# Reshaping a minibinder against gluconokinase

A tryptophan sits in one helix of gluconokinase, the enzyme that phosphorylates gluconate, with a methionine and an arginine close by. Our 94-residue starting minibinder rested a helix against this patch and threaded a strand between the target's own strands.

Target sequence: MGVSGCGKTTIGQLLSSHLNLPFFDGDNFHPEINIKKMSSGIPLTDEDRLPWLTSLSENLTKWELTGGAVLACSALKEYYRQILLSSQIPVTWVFLDGNMDIIKQRLDSREGHYMPSTLLSSQFGLLERPQYGIHVNISSTPELIVQEILKKLKA

Starting binder: QHHSAVVYAPLPPPGAGGGDQTPFELFMELMFFQMLFFGQDTFSEKELEELIEYIENMIKDPDLSEEEKEQLRNFKREREKELREQRRRRLLNQ

Predicted structure:
Amino acid sequence: MGVSGCGKTTIGQLLSSHLNLPFFDGDNFHPEINIKKMSSGIPLTDEDRLPWLTSLSENLTKWELTGGAVLACSALKEYYRQILLSSQIPVTWVFLDGNMDIIKQRLDSREGHYMPSTLLSSQFGLLERPQYGIHVNISSTPELIVQEILKKLKA
Amino acid sequence: QHHSAVVYAPLPPPGAGGGDQTPFELFMELMFFQMLFFGQDTFSEKELEELIEYIENMIKDPDLSEEEKEQLRNFKREREKELREQRRRRLLNQ
């Protein structure tokens, strides 16, 4: 029902399997009130996000102490990522860089029902891409993406 | 030494769905994503108009269930409220 099946979840699950680590989906850590707001079409505020991000930060500390984990999370802004890092546990960031044209194709119908490209480009323009971590182009299959991540983790 | 990784993806990669995710499901995932990370006034008036029209066309799809159409109507209703508020603020600031 909630946000699931996102590419980060698929890649995260494959990556966790290859690394023999537990997988967690950050969207499962939202308070119920946040879920209700988003399902109603109402955007969250930073005040709404803070308990969610704080909880994830605390769990990252716990998971690293028990051997590590793979977390799928959509921390789009540097401010949110800094909240996650406030635990001072170093983690490896893996940024999956999307392809807007492919998303538009999947949203468009063959019968003339299509998503305006300017709307998608506006949303992409709001992304604050991290200047650190592993960056991977997601134009290939999930297994190939995971192999590239694994290669870069080794380096 | 650390062992944890955080995987971050703004949009789903190609091939992850393998053609089994419908355009409705992808749209709702993107809208949920939008609600999660972006605040009010993320869309311009023109973008809101375009988004509302896109939703109206999707509601006409006979393959959608009534529950799915009602979800789209809820999202449309909130975007219409946002558009009306932006227009009101613009007129009051003249």

All structures and binding effects here were computed, so none should be taken as an experimental result. Every change was made in the binder, and each variant was built from, and compared with, the best design so far.

## 1. Positions 9, 10, 21 and 32

The first variant combined Ala9 to Ser, Pro10 to Asn, Gln21 to Glu and Phe32 to Met, and predicted binding improved. At the strand's end, Ser9 added a hydrogen bond to the target's Leu96 backbone. Asn10 bonded to the target's Asp97 and Gly98, which proline, lacking a donor, could not do. Glu21 traded a hydrogen bond with the target's Arg106 for a salt bridge with Arg110, while Met32 kept the target's Met38 and reached Ser39. Any could have helped, and all were carried forward.

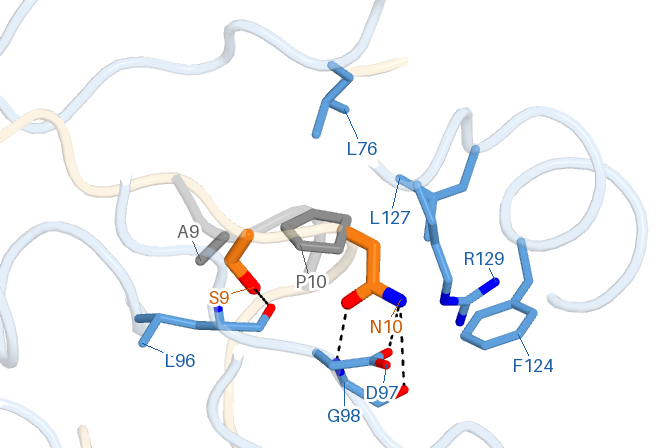
Pro10 to Asn and Ala9 to Ser near the target's Leu96, Asp97 and Gly98, with old side chains gray, new ones orange and target residues blue. These views use one predicted model apiece and draw its polar contacts as dashes; only those that persist from model to model count as bonds in the text.

## 2. Positions 23 and 75

Per the model, Pro23 to Ala with Phe75 to Glu probably lowered affinity sharply. In the first helix, position 23 shifted from the target's His113 to Leu107. In the third, Phe75 had covered the target's Ser39, Ser40 and Gly41, whereas Glu75 found no lasting contact. That small, uncharged surface plausibly offers a carboxylate little.

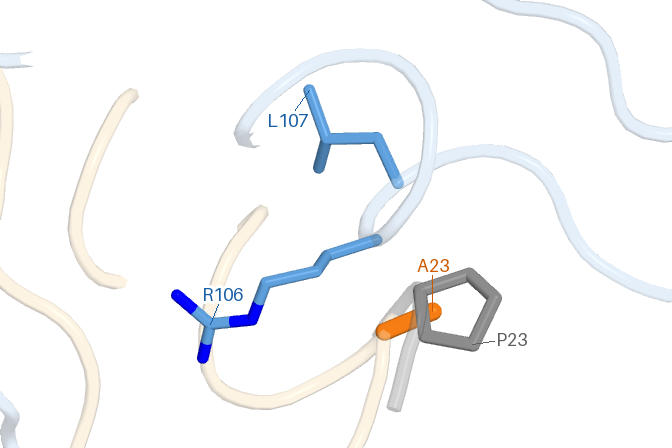
Pro23 to Ala near the target's Arg106 and Leu107, with the old binder overlaid on the new pose.

## 3. Positions 5 and 51

Binding after Ala5 to Val and Leu51 to Ile was predicted to be about the same. Val5 kept the strand's backbone bonds to the target's Ala69 and Leu71. Ile51, in the second helix, only grazed the target's Leu119, where leucine had packed. Neither change was kept.

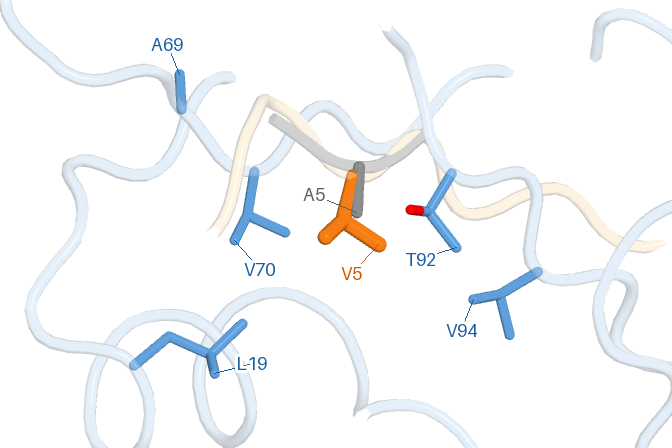
Ala5 to Val beside the target's Ala69, Val70, Thr92 and Val94.

## 4. Positions 4, 14, 29 and 47

Next came Ser4 to Asn, Pro14 to Asn, Glu29 to Tyr and Glu47 to Arg, and modelled binding worsened greatly. Asn4 lost serine's side-chain bond to the target's Glu64 but gained one to the Leu60 backbone. Loop residue Asn14 gave up proline's packing on the target's Ile103. Tyr29 newly touched the target's Cys6, and Arg47 settled against its Thr118, Leu119 and Ser122. These mixed shifts singled out no culprit.

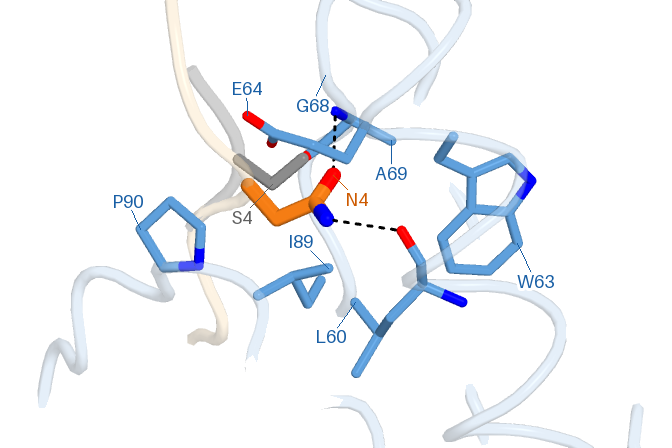
Ser4 to Asn among the target's Leu60, Glu64 and Ala69.

## 5. Positions 3, 25, 29 and 34

His3 to Thr, Glu25 to Leu, Glu29 to Gln and Gln34 to Asp probably cut affinity steeply, according to the model. Thr3 lost histidine's hydrogen bonds to the target's Glu64. Leu25, like its predecessor, made no stable contact, and Gln29 met the target's Val3 and Cys6. Asp34 left the target's Gln123 for a salt bridge with Lys8 and a bond to Ser74, perhaps too little to offset loosening the binder's N-terminus.

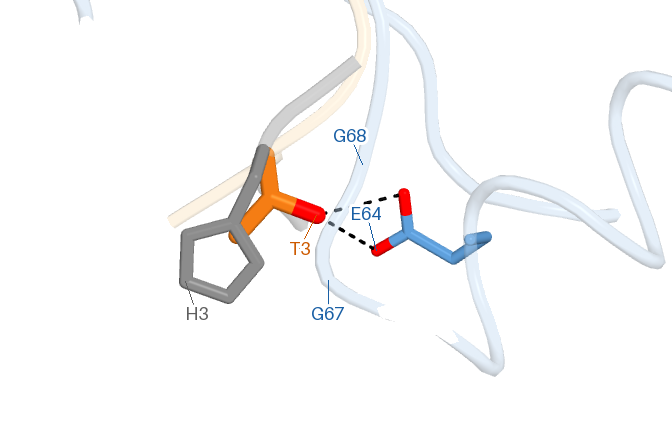
His3 to Thr near the target's Glu64, Gly67 and Gly68.

## 6. Positions 4 and 23

After Ser4 to Asn and Pro23 to Met, computed binding was essentially unchanged. This time Asn4 retained a side-chain bond to the target's Glu64, while Met23 kept the target's His113 and added Met115. Asn4 alone therefore seemed unlikely to explain variant 4. The best design so far stood.

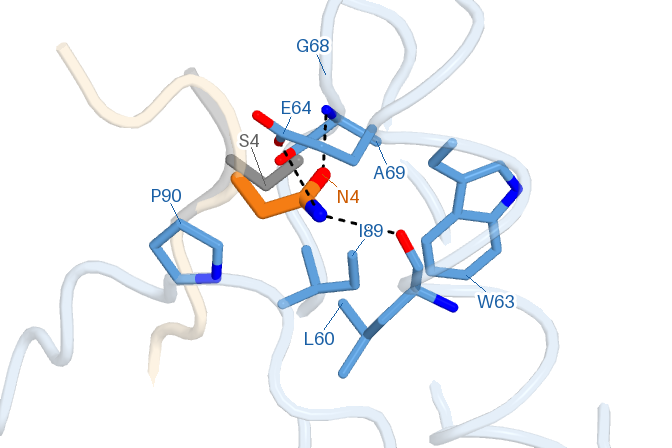
Ser4 to Asn beside the target's Leu60, Trp63 and Glu64.

## 7. Positions 37 and 78

With Phe37 to Asn and Glu78 to Asn, the predicted consequence was better binding. Phe37, ending the first helix, had packed on the target's Ser74, Leu76 and Tyr80. Asn37 still touched Leu76 and hydrogen-bonded to the backbone there and at Ser74. In the third helix, Asn78 bonded to the target's Ser40 backbone, where glutamate had only packed nearby. Short amides may suit these exposed backbone groups, and both changes were kept.

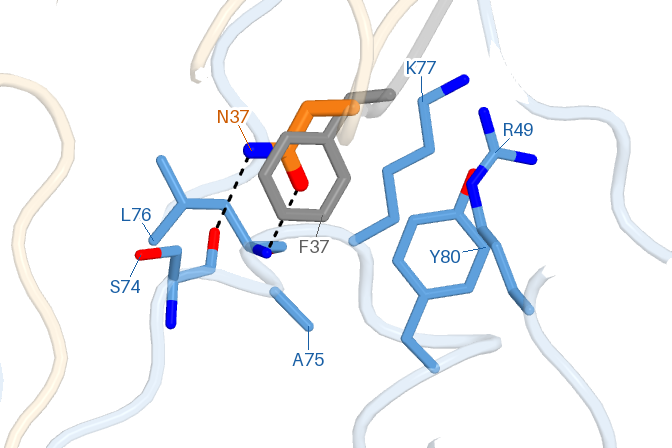
Phe37 to Asn among the target's Ser74, Leu76 and Tyr80.

## 8. Positions 14 and 16

The model suggested that Pro14 to Ser with Ala16 to Gly boosted affinity. Ser14 abandoned proline's packing on the target's Ile103, Arg106 and Leu107. Gly16, however, bonded through its backbone to Arg106, whereas alanine had merely brushed the target's Gly7 and Thr10. A more flexible loop may have settled better, even though the binder's Glu21 lost its salt bridge. This became the best design so far.

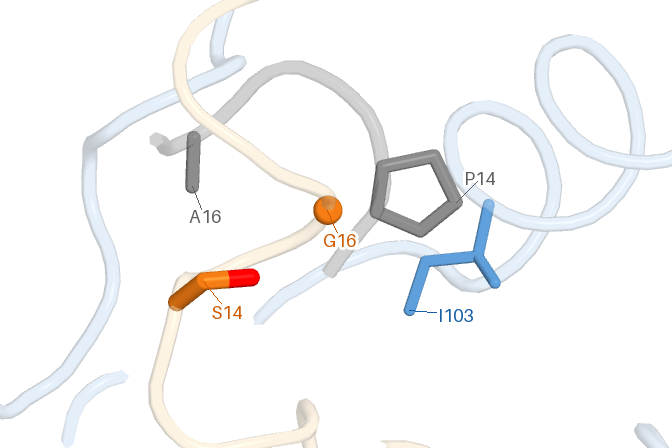
Pro14 to Ser and Ala16 to Gly near the target's Ile103, with the old binder overlaid on the new pose.

## 9. Positions 71 and 78

Binding after Gln71 to Ser and Asn78 to Val was expected to be weaker. Position 71 lost a faint contact with the target's Ser39. Val78 still packed on the target's Ile42, but its hydrocarbon side chain could not bond to the Ser40 backbone, a plausible cost.

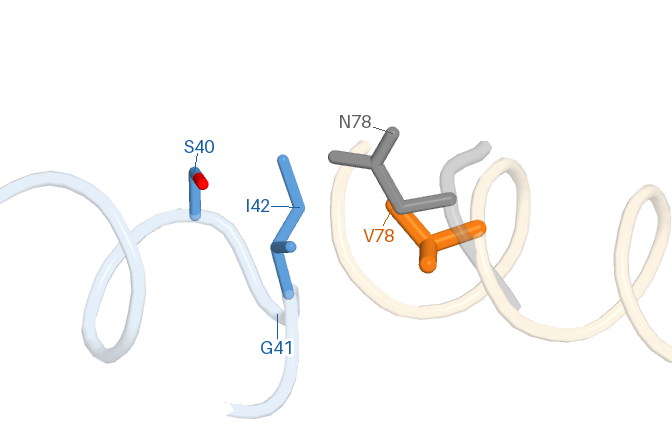
Asn78 to Val beside the target's Ser40, Gly41 and Ile42.

## 10. Positions 13 and 38

For Pro13 to Glu and Phe38 to Tyr, both in loops, predicted binding worsened. Glu13 formed hydrogen bonds along the target's Lys8, Thr9 and Thr10. Tyr38 swapped the target's Leu127 for Leu126 and bonded to the Gln123 backbone. The binder's Gly16 lost its bond to the target's Arg106, but Ser14 gained one, so the contacts left the decline unexplained.

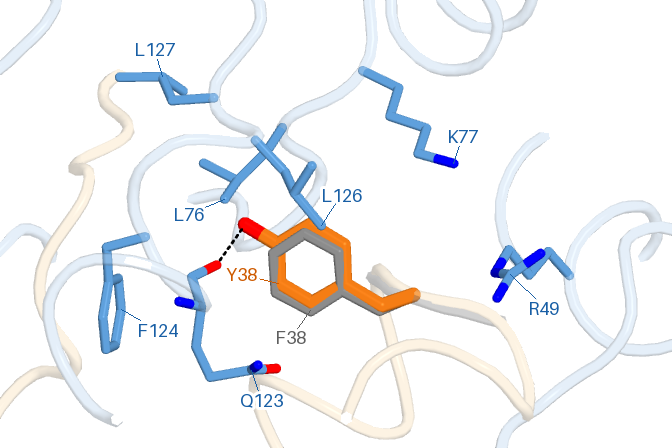
Phe38 to Tyr near the target's Gln123, Leu126 and Leu127.

## 11. Positions 36 and 50

Per the model, Leu36 to Phe with Glu50 to Met probably reduced affinity severely. Leu36, in the first helix, had nestled against the target's Met38, Trp52 and Ser74. The larger ring kept Met38 but left the other two for Asp27 and His30, suggesting a poor fit. Met50, in the second helix, lost glutamate's hydrogen bond to the target's Thr118.

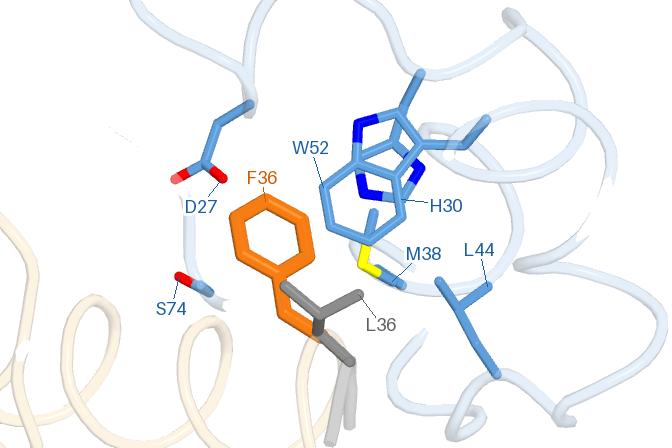
Leu36 to Phe among the target's Asp27, His30, Met38 and Trp52.

## 12. Positions 5 and 75

After Ala5 to Ile and Phe75 to Trp, modelled binding was much weaker. Ile5 kept its backbone pairing and reached the target's Val94 and Leu153. Trp75 still covered the target's Ser40 and Gly41, adding a bond to Ser39. Yet the binder's His3 and Ser4 each lost a bond to the target's Glu64, so the added bulk may have shifted the strand.

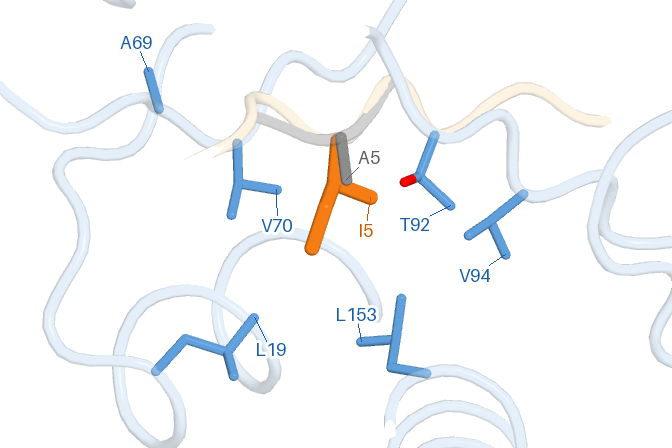
Ala5 to Ile near the target's Thr92, Val94 and Leu153.

## 13. Positions 10, 32, 34 and 51

This variant brought Asn10 to Ile, Met32 to Ala, Gln34 to Tyr and Leu51 to Trp, and computed binding declined. Ile10 touched only the target's Leu96, forfeiting the bonds to Asp97 and Gly98. Ala32 scarcely reached the target's Met38. Tyr34 packed on the target's Gln123 and Trp51 added Met115, but the losses apparently outweighed these gains.

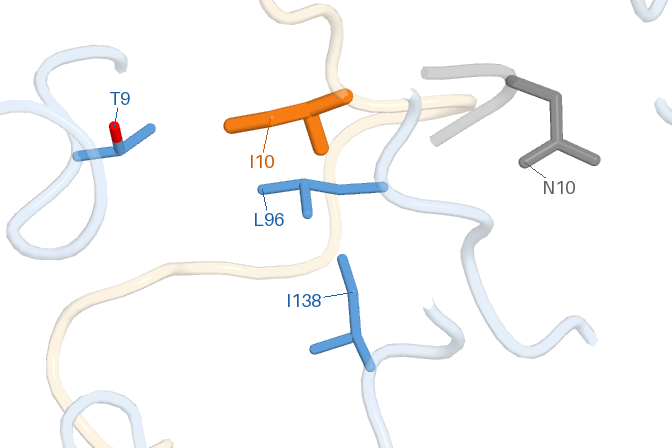
Asn10 to Ile near the target's Thr9, Leu96 and Ile138, with the old binder overlaid on the new pose.

## 14. Positions 36, 47, 51 and 78

Leu36 to Phe, Glu47 to Asp, Leu51 to Ala and Asn78 to Gly likely lowered affinity by a wide margin, the model indicated. Phe36 again lost the target's Trp52. Asp47 preserved glutamate's contacts, but Ala51 hardly reached the target's Leu119 and Gly78 lost the bond to its Ser40. Both Phe36 variants fared badly, though neither isolated that change.

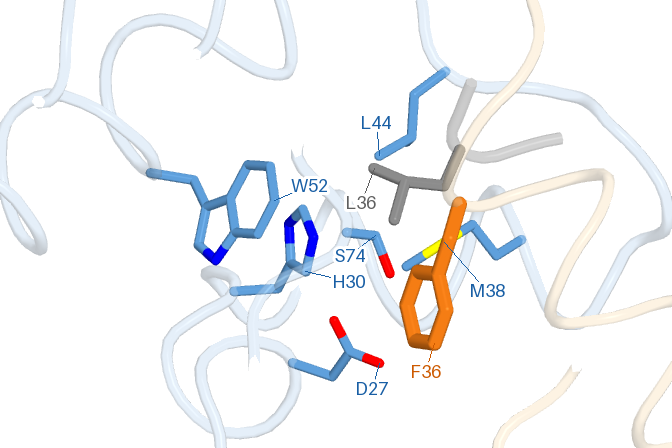
Leu36 to Phe beside the target's His30, Met38, Trp52 and Ser74.

## 15. Positions 11 and 54

Binding after Leu11 to Tyr and Tyr54 to Ile was predicted to be weaker. Loop residue Tyr11 bonded to the target's Cys6 backbone but left Met100. In the second helix, Tyr54 had spanned the target's His113, Tyr114 and Met115 and bonded to the Leu107 backbone. Ile54, shorter and without a hydroxyl, kept only Tyr114, which may explain the drop.

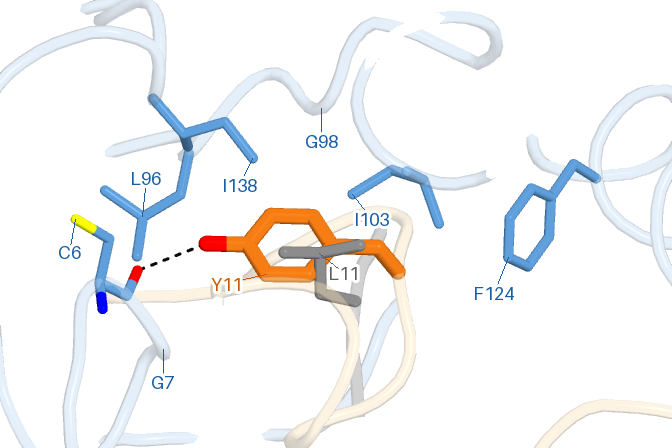
Leu11 to Tyr among the target's Cys6, Leu96, Ile103 and Ile138.

## The resulting design

The best design overall was variant 8, which also carried the changes from variants 1 and 7. It was predicted to bind far better than the start, with a confidently modelled interface.

Final binder: QHHSAVVYSNLPPSGGGGGDETPFELFMELMMFQMLNFGQDTFSEKELEELIEYIENMIKDPDLSEEEKEQLRNFKRNREKELREQRRRRLLNQ

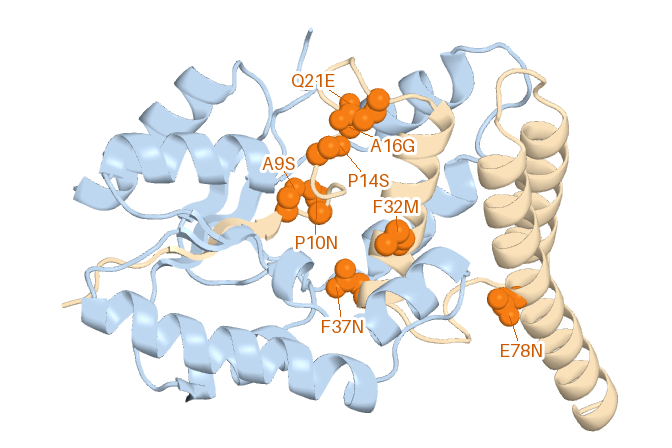
The final complex, with the target pale blue, the binder pale orange and side chains that differ from the start as orange spheres.

## What this target wants

Since the changes came in groups, these preferences are inferences. The predictions favor a binder strand at positions 5 to 9 that pairs with the target's backbone, with a small side chain at 5 and hydrogen-bonding residues at 3 and 4 facing the target's Glu64. They favor asparagine at binder positions 10, 37 and 78, where an amide can reach target backbone, and a flexible loop at 14 and 16.

For packing, they favor the binder's Leu36 against the target's Trp52, Met32 against its Met38, Tyr54 along its His113 to Met115, and Phe75 over its Ser40 and Gly41. They argue against a ring at 36, glutamate or tryptophan at 75, and trading Asn10 or Asn78 for side chains that cannot hydrogen-bond.